# A minibinder series against an Actinomycetes DUF4440 domain-containing protein

Target, a DUF4440 domain-containing protein from Actinomycetes: MADEAGAHPESQGRDHESDHARLTAAAADWAAAIVSDDSERIARFMADDWVMVSATGVSSREQFLSYVRSGDLTHSAMDLVGPPRIRVYGDTAVFTGRVTNTAHYRGSRFDADEWTTDVFMRRDGRWLCVLSHITAAAPD

Starting binder: GKEEIEKEAEELKKEAKELKKKIREAAAAGDDEKAKALARELFLKYLKVFKKAKAKIGIDAAEPFFKEAKKLGDKYGLKHEMTFR

Folding the sequences together gives this model.
Amino acid sequence: MADEAGAHPESQGRDHESDHARLTAAAADWAAAIVSDDSERIARFMADDWVMVSATGVSSREQFLSYVRSGDLTHSAMDLVGPPRIRVYGDTAVFTGRVTNTAHYRGSRFDADEWTTDVFMRRDGRWLCVLSHITAAAPD
Amino acid sequence: GKEEIEKEAEELKKEAKELKKKIREAAAAGDDEKAKALARELFLKYLKVFKKAKAKIGIDAAEPFFKEAKKLGDKYGLKHEMTFR
């Protein structure tokens, strides 16, 4: 219907809807990669300069992937709770959602419930995460 | 580097001794909010050194700090703040 190869609207309307779908899929596929515990698959969603911001400060892509690569860290669940808030600004997007996950680190189970913001950039036709910021969700 | 992180870890061991004393004092006084706030401060310090040591030295050197953070997380309900992403 409106997928003709004509003039493309600016960064509003259908482009935002299509990007919202792509970003939602990227986030879901990244969560599935994390639950697969496949460090190479996980890494494909992360820009080379990706960082995590949390209560302990800024940590690197290699810090995270090393946990997975060593086999010391696994995830058995990662789920988006409710709809995300997505804002697209050209080739940059901000994806905020509430995410629960179950992690296992060297025999200990950790259940998390977090407000997560992922900043994505479009690179080589794909949305890659450049920054994740997390804060623990308040208890109910 | 490695030597700077090892110095930071030794300073944390000294600081942890003092914070644990303050946590015990707050708990004994029935000030559970103060005890938890102090415990969270120490918990985050242990996690920070754990992440640095793991990245720069290795998992075996980092493990004691993880274990200390986990003890505090278990006791004071802070495990939800342990992030591995």
């Amino acid at each position: 219907m409106a997928d003709e190869a004509g003039a493309h609207p600016e960064s509003q309307g259908r482009d935002h809807e299509s990007d919202h779908a792509r970003l939602t899929a990227a986030a879901a596929d990244w969560a599935a990669a994390i639950v697969s515990d496949d460090s190479e698959r996980i890494a494909r969603f992360m820009a080379d300069d990706w960082v995590m911001v949390s209560a302990t400060g800024v940590s690197s892509r290699e810090q995270f992937l090393s946990y997975v690569r060593s086999g010391d860290l696994t995830h058995s669940a990662m789920d988006l709770v409710g709809p995300p808030r997505i804002r697209v600004y050209g080739d940059t997007a901000v994806f905020t959602g509430r995410v629960t996950n179950t992690a296992h680190y060297r025999g200990s189970r950790f259940d998390a419930d977090e407000w997560t913001t992922d900043v994505f950039m479009r690179r080589d036709g794909r949305w890659l995460c450049v920054l994740s910021h997390i804060t623990a969700a308040a208890p109910d | 580097g490695k030597e700077e992180i090892e110095k930071e870890a030794e300073e944390l061991k000294k600081e942890a001794k003092e914070l644990k004393k303050k946590i015990r004092e707050a708990a004994a006084a029935g000030d559970d909010e103060k005890a938890k706030a102090l415990a969270r401060e120490l918990f985050l310090k242990y996690l920070k050194v754990f992440k640095k040591a793991k990245a720069k030295i290795g998992i075996d050197a980092a493990e004691p700090f993880f274990k200390e953070a986990k003890k505090l997380g278990d006791k004071y309900g802070l495990k939800h703040e342990m992030t591995f992403r």

All structures and binding effects described here are computed estimates that await experimental confirmation.

## Helix 1 and the C-terminal tail

Round 1 combines Lys13Arg in binder helix 1 with Lys79Arg in the tail, and predicted affinity stays about level with the baseline, here the starting design. Both mutations preserve positive charge. Neither binder can be placed reliably on the target, so contacts cannot be compared, and the pair is not kept.

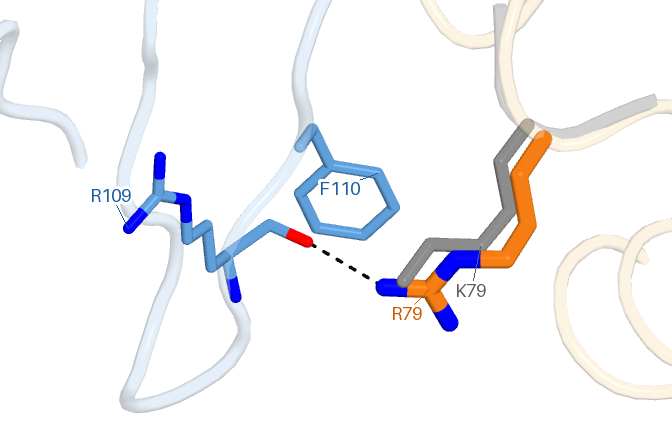
Lys79Arg is shown with the old side chain in gray, the new one in orange, and target Arg109 and Phe110 in blue. In every panel, a dashed line is a polar contact in that particular model; a bond that most other predictions lack is treated as absent in the text.

In round 2, Arg85His likely leaves complex formation unaffected. The binder's last residue becomes shorter and mostly uncharged, but the binding mode remains uncertain. Arg85 stays.

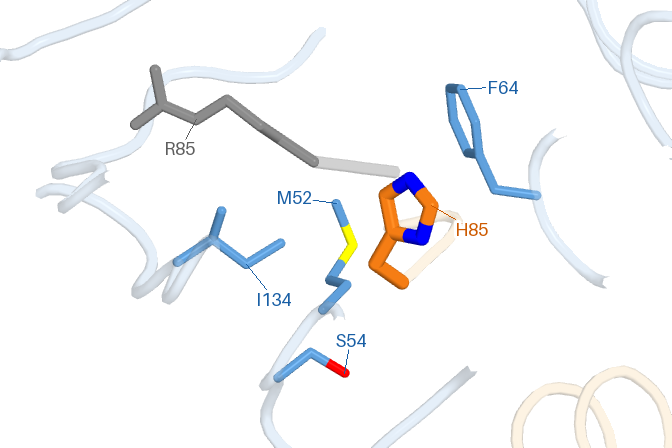
Arg85His is shown with target Met52, Ser54, Phe64 and Ile134, the old binder superposed on the new pose.

## Helix 2

In round 3, Ala55Glu is predicted to tighten the binder's hold on the target. The complex now has a credible arrangement, in which Glu55 hydrogen-bonds to target Ser60 and rests against target Gln63. A carboxylate can accept a hydrogen bond where alanine's methyl group cannot, which may help to position the helix on this polar patch. The variant becomes the baseline.

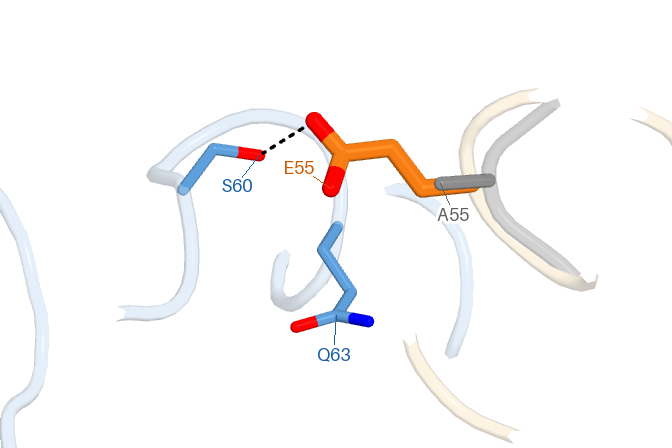
Ala55Glu is shown with target Ser60 and Gln63.

In round 4, Leu47Arg, two turns earlier in the helix, strongly disfavors modelled binding. Leu47 lies against target Thr56, whereas the arginine variant has no dependable placement. A long, charged side chain probably suits this small packing site poorly, and leucine is retained.

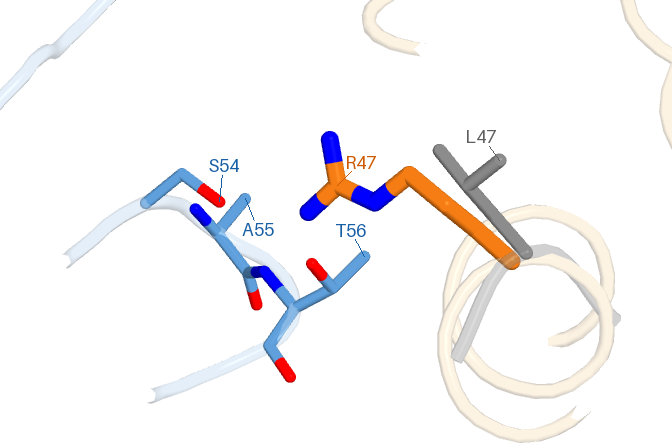
Leu47Arg is shown with target Ser54, Ala55 and Thr56, the variant superposed on the earlier pose.

The Phe50Val variant of round 5 probably binds the target less well. Binder Phe50 contacts target Tyr105, and with valine the arrangement of the complex becomes uncertain. Valine may be too short to reach the tyrosine ring, and its β-branching is also less favorable in a helix. Phe50 stays.

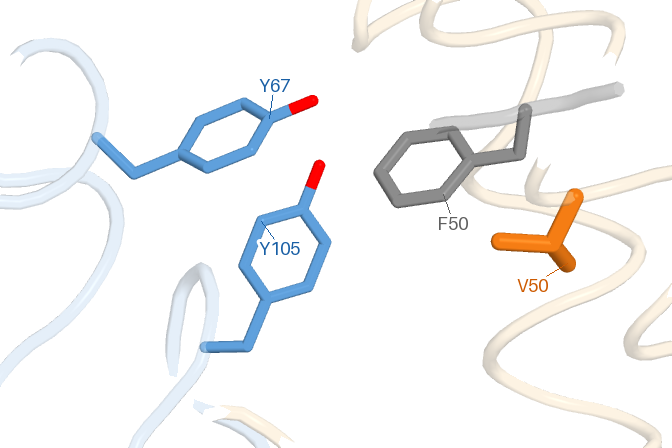
Phe50Val is shown with target Tyr67 and Tyr105.

## Helix 3 and the surface around target Arg106

Round 6 pairs Ile59Val with Phe66Tyr, both in helix 3, and computed affinity is retained. Ile59 packs against target Arg106, while Val59 only grazes that residue and target Asp72. Tyr66 keeps the phenylalanine's contacts with target Tyr105 and Phe110, as might be expected of a similar ring. Elsewhere, binder Lys51 loses its backbone hydrogen bond to target Gln63, and binder Thr83 leaves target Met52 and Ser54. The effects of the two mutations cannot be separated, and neither is carried forward.

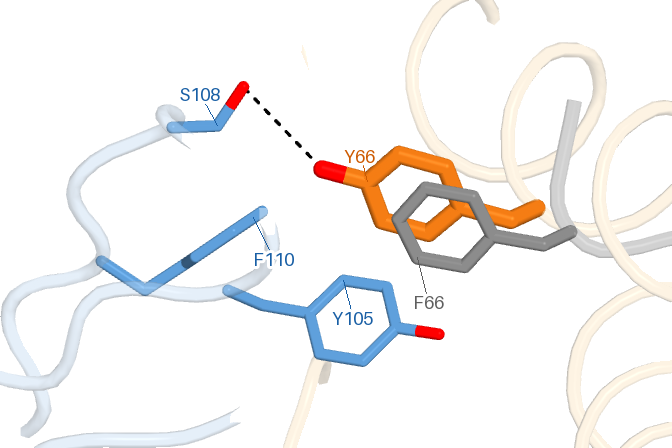
Phe66Tyr is shown with target Tyr105, Ser108 and Phe110.

In round 7, Ile59Ala likely favors complex formation by a large margin. The isoleucine's packing against target Arg106 gives way to a backbone hydrogen bond with the same residue. Binder Lys54 also gains contact with target Tyr105, binder Glu55 hydrogen-bonds to target Gln63, and binder Lys70 reaches target Ser108. Removing a bulky, β-branched side chain may let both helices settle against the target, a change that valine, itself branched, may not permit. Ala59 enters the baseline.

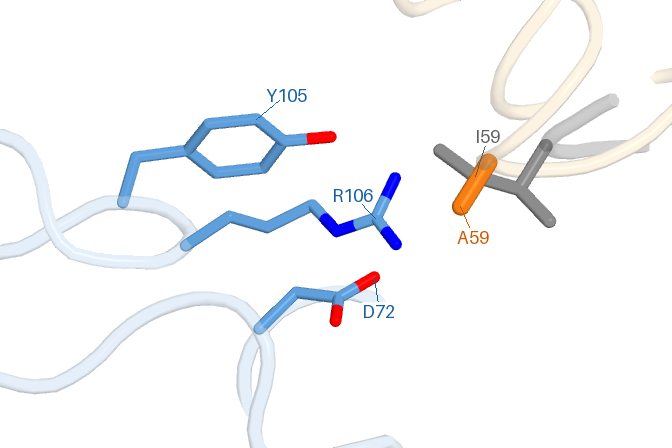
Ile59Ala is shown with target Asp72, Tyr105 and Arg106.

## The tail and the start of helix 3

In round 8, Arg85Phe leaves the predicted hold on the target much as it was. Arg85 forms a salt bridge with target Asp118, makes a backbone hydrogen bond to target His75, and lies against target Trp30, Met52 and Phe64. Phe85 instead meets target Trp50, Met52, Gln63, Phe64, Tyr67 and Leu73, with a backbone hydrogen bond to target Ser59. The neighboring binder residues adjust: Phe84 gains a backbone hydrogen bond to target Tyr67, while Thr83 loses target Met52 and Ser54. New nonpolar packing may roughly repay the lost interactions. The baseline is unchanged.

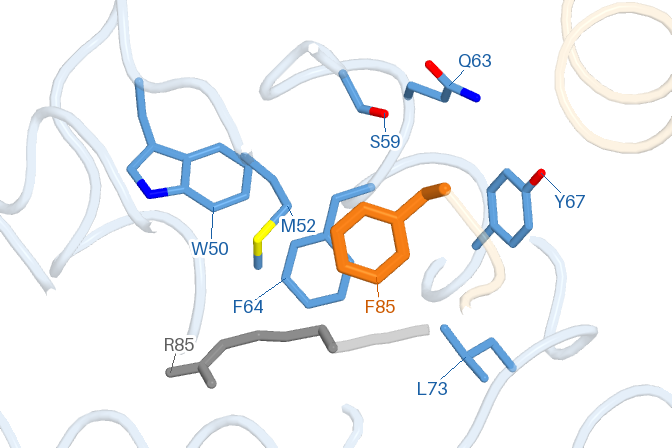
Arg85Phe is shown with target Trp50, Met52, Phe64, Tyr67 and nearby residues, the old binder superposed on the new pose.

In round 9, Phe84Tyr, at the adjacent tail position, is predicted to disfavor binding. Phe84 sits among target Tyr67, Leu73, Tyr105 and Phe110, and tyrosine keeps all of these except Tyr67. Binder Thr83 also loses target Ser54, and binder Arg85 loses target Trp30 and Met52. The added hydroxyl may fit poorly in this largely nonpolar cluster and displace the tail. Phenylalanine is retained.

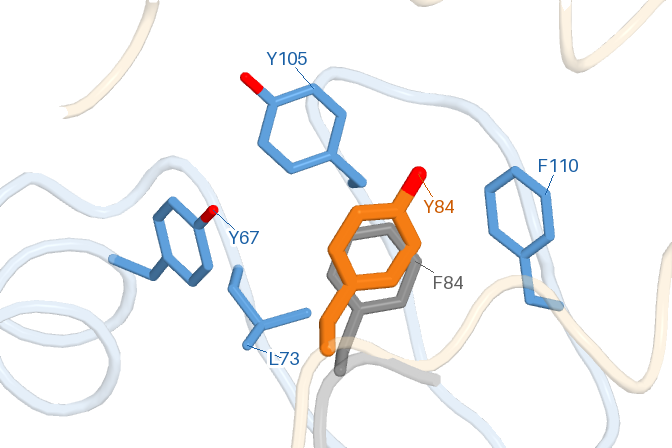
Phe84Tyr is shown with target Tyr67, Leu73, Tyr105 and Phe110.

The Asp60Ile variant of round 10 probably binds far worse. Asp60, early in binder helix 3, forms a salt bridge with target Arg106. Isoleucine cannot pair with that charge, and the variant has no reliable binding mode, suggesting that the bridge helps to anchor this end of the helix. Asp60 stays.

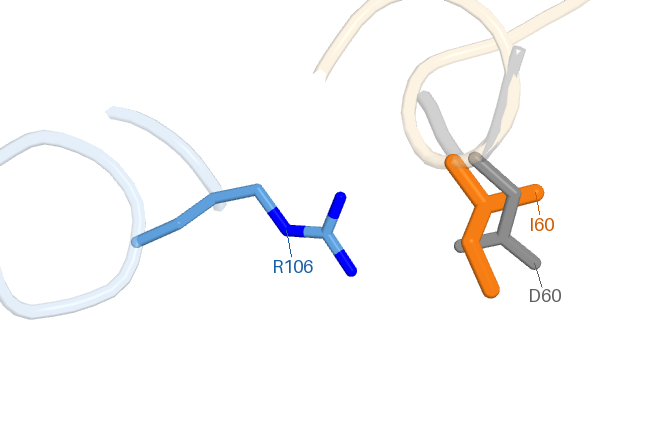
Asp60Ile is shown with target Arg106, the variant superposed on the earlier pose.

Round 11 introduces Arg85Ile, and predicted affinity remains near that of the baseline. Isoleucine gives up the salt bridge to target Asp118 and contacts target Trp50, Met52, Phe64 and Tyr67. Binder Phe84 again gains a backbone hydrogen bond to target Tyr67, while binder Thr83 parts from target Met52, Ser54 and Ile134. As with phenylalanine, the terminus seems able to exchange one set of contacts for another at little net cost. The mutation is not kept.

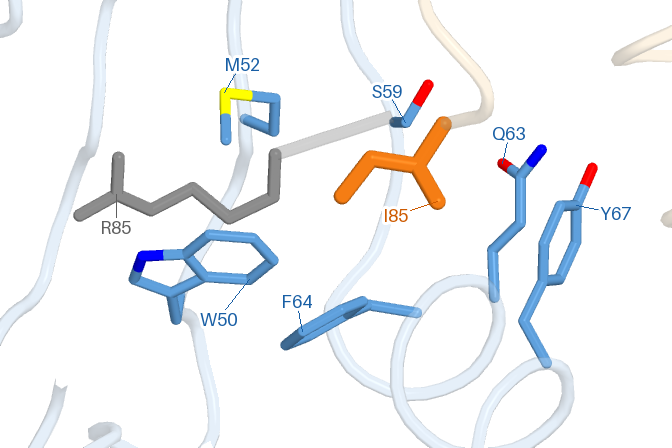
Arg85Ile is shown with target Trp50, Met52, Phe64, Tyr67 and nearby residues, the old binder superposed on the new pose.

## Helices 2 and 3 at target Tyr67, Tyr105 and Phe110

In round 12, Lys54Pro likely has little effect on complex formation. Lys54, in binder helix 2, touches target Tyr67, Asp72 and Tyr105 and forms a salt bridge with the aspartate. Proline keeps only the Tyr67 contact. Hydrogen bonds rearrange nearby, as binder Phe50 and Lys51 gain backbone bonds to target Tyr67 and binder Glu55 loses its bond to target Gln63. Proline usually strains a helix, so its tolerance here may reflect these compensations, and it suggests that the salt bridge is dispensable. The baseline is unchanged.

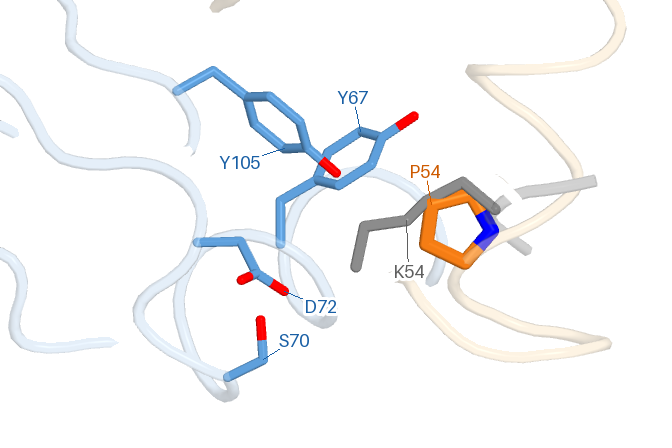
Lys54Pro is shown with target Tyr67, Ser70, Asp72 and Tyr105.

In round 13, Lys54Val and Glu63Phe together leave the modelled hold on the target tighter. Val54 retains contact with target Tyr67 but not the lysine's bridge to target Asp72. In helix 3, Phe63 replaces a salt bridge to target Arg106 with packing against target Tyr105 and Arg106. The hydrogen bonds from binder Glu55 to target Gln63 and from the binder Ala59 backbone to target Arg106 also disappear. Nonpolar packing may outweigh these polar losses, but this comparison alone cannot credit either mutation. Both enter the baseline.

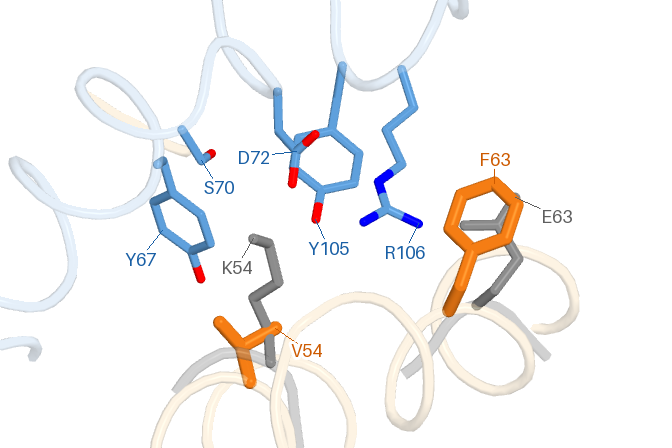
Lys54Val and Glu63Phe are shown with target Tyr67, Ser70, Asp72, Tyr105 and Arg106.

In round 14, Lys51Arg in helix 2 and Phe66Trp in helix 3 jointly disfavor predicted binding. Arg51 preserves the lysine's hydrogen bonds to target Thr56 and Gln63 and adds one to target Ser54. Trp66 still meets target Tyr105 and Phe110 but loses target Ser108. In the binder's tail, Phe84 loses target Phe110, and Thr83 trades packing against target Met52 and Ser54 for a hydrogen bond to target Glu114. The larger indole might crowd the tail, although either mutation could be responsible. Neither is kept.

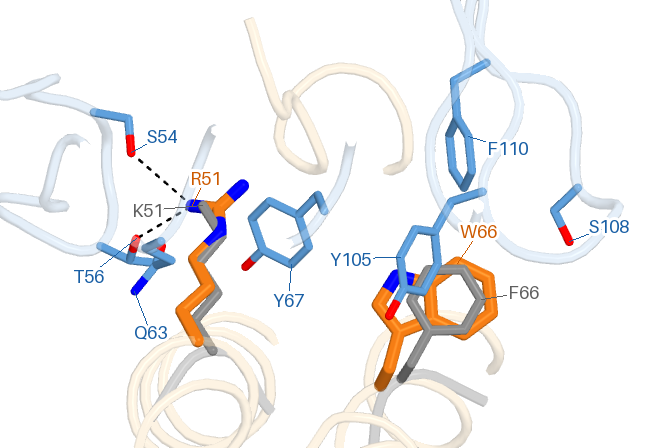
Lys51Arg and Phe66Trp are shown with target Ser54, Thr56, Gln63, Tyr67, Tyr105, Ser108 and Phe110.

The Phe66Ile variant of round 15 probably binds much less well. Isoleucine remains against target Tyr105 and Phe110 but no longer reaches target Ser108. Binder Lys79 loses its contacts with target Phe110 and the backbone of target Arg109, which pass to binder Lys70. These modest changes do not fully explain so large a decline; a flat ring may simply fit the target's aromatic residues better than a branched aliphatic group. Phe66 stays.

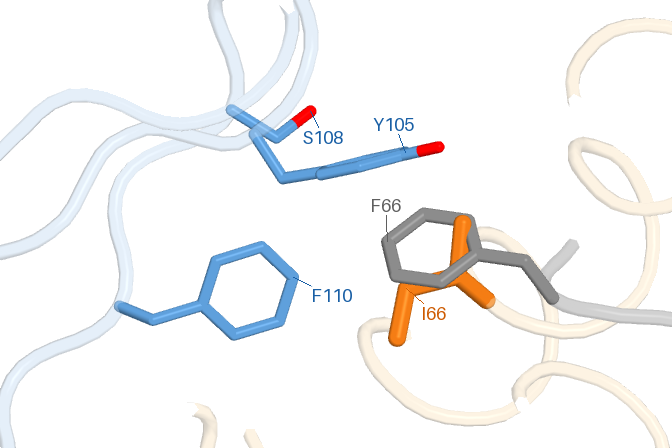
Phe66Ile is shown with target Tyr105, Ser108 and Phe110.

Round 16 introduces Phe66Arg, and computed affinity falls sharply from the baseline. The phenylalanine's packing against target Tyr105, Ser108 and Phe110 gives way to a complex that cannot be modelled with confidence. Burying a flexible, charged group here is presumably costly, consistent with a preference for a phenyl-sized aromatic ring. The mutation is discarded.

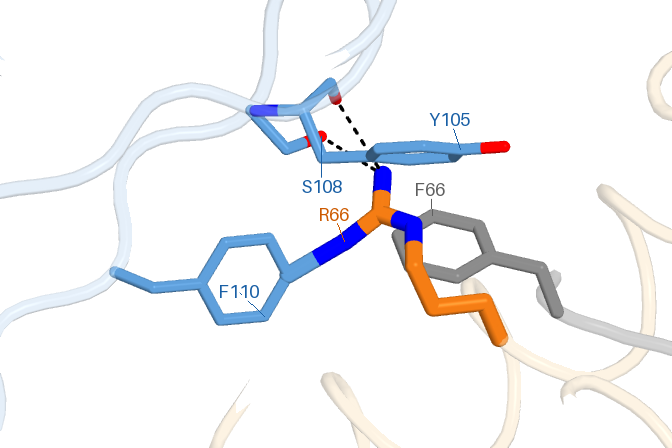
Phe66Arg is shown with target Tyr105, Ser108 and Phe110.

## Helical positions near target Gln63, Thr56 and Arg106

In round 17, Lys52Arg is expected to leave the binder's hold unchanged. Either side chain at this helix 2 position only brushes target Gln63, so exchanging one positive residue for another probably alters little at the interface. Lys52 stays.

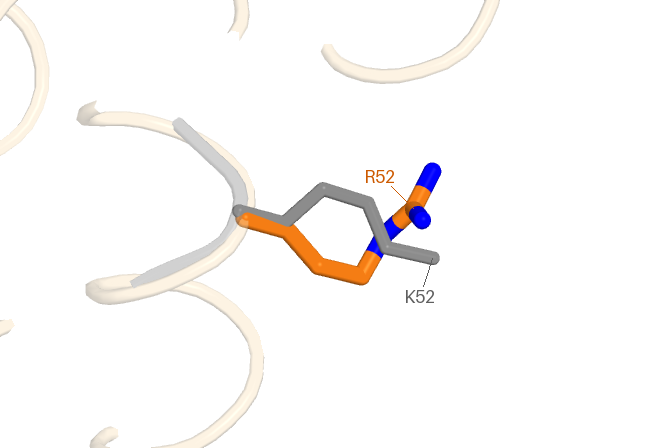
Lys52Arg is shown with no target residue near enough to be drawn.

In round 18, Lys48Arg, one turn away, has a neutral influence on predicted binding. Lysine makes marginal contact with target Thr56, and arginine packs against it more fully. The added contact is apparently too minor to matter, and Lys48 is retained.

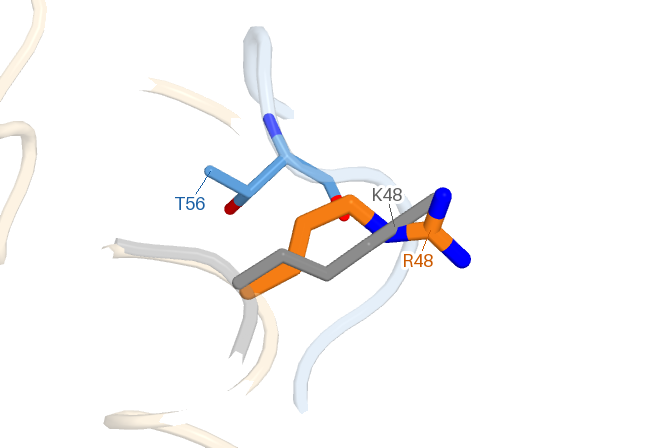
Lys48Arg is shown with target Thr56.

The Phe63Glu variant of round 19 probably binds the target better. Binder position 63 gives up packing against target Tyr105 and Arg106 and regains its salt bridge with the arginine, which also pairs with binder Asp60. Binder Phe84 gains a backbone hydrogen bond to target Tyr67, while binder Lys51 exchanges its hydrogen bonds to target Thr56 and Gln63 for packing against the glutamine. Charge pairing appears to suit this site better than an aromatic ring, and Glu63 enters the baseline. Because this reversion leaves Lys54Val as the only change from the round 7 design, it also points to valine as the source of the gain in round 13.

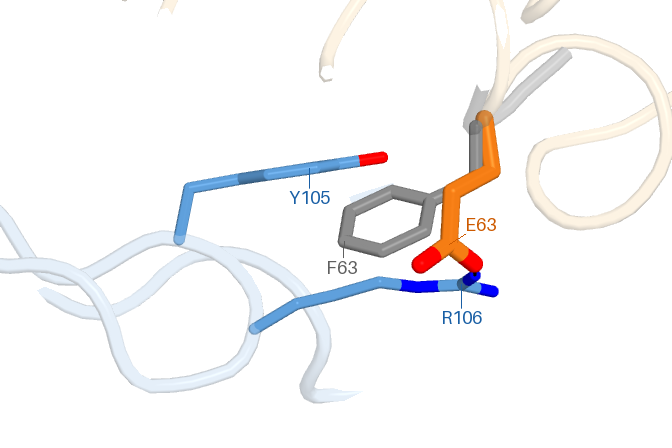
Phe63Glu is shown with target Tyr105 and Arg106.

## The whole interface

The best design of the series carries Lys54Val, Ala55Glu and Ile59Ala. It is predicted to bind far better than the starting design, and its interface is modelled with confidence.

Its sequence is: GKEEIEKEAEELKKEAKELKKKIREAAAAGDDEKAKALARELFLKYLKVFKKAVEKIGADAAEPFFKEAKKLGDKYGLKHEMTFR

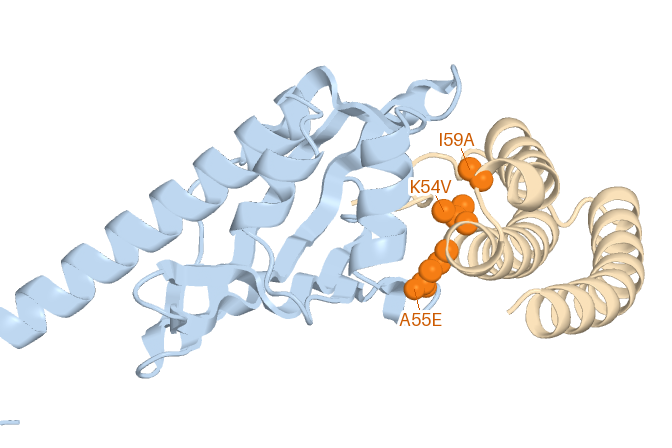
The whole final complex is shown with the target in pale blue, the binder in pale orange, and side chains that differ from the start as orange spheres.

The predictions favor a binder that presents aromatic rings to the surface formed by target Tyr67, Leu73, Tyr105 and Phe110. Binder Phe50, Phe66 and Phe84 supply these, supported by nonpolar Leu47 against target Thr56. Around this core they favor acidic side chains, with binder Asp60 and Glu63 pairing with target Arg106 and binder Glu55 hydrogen-bonding to target Ser60. Compact residues are preferred near the junction of binder helices 2 and 3, specifically valine at position 54 and alanine at 59.

Binder position 85 tolerates quite different side chains, and positions 48 and 52 accept lysine or arginine, with no predicted gain from the alternatives. The predictions argue against arginine at binder positions 47 and 66, branched aliphatic replacements for the rings at 50 and 66, an added hydroxyl at 84, and nonpolar residues in place of the acids that face target Arg106.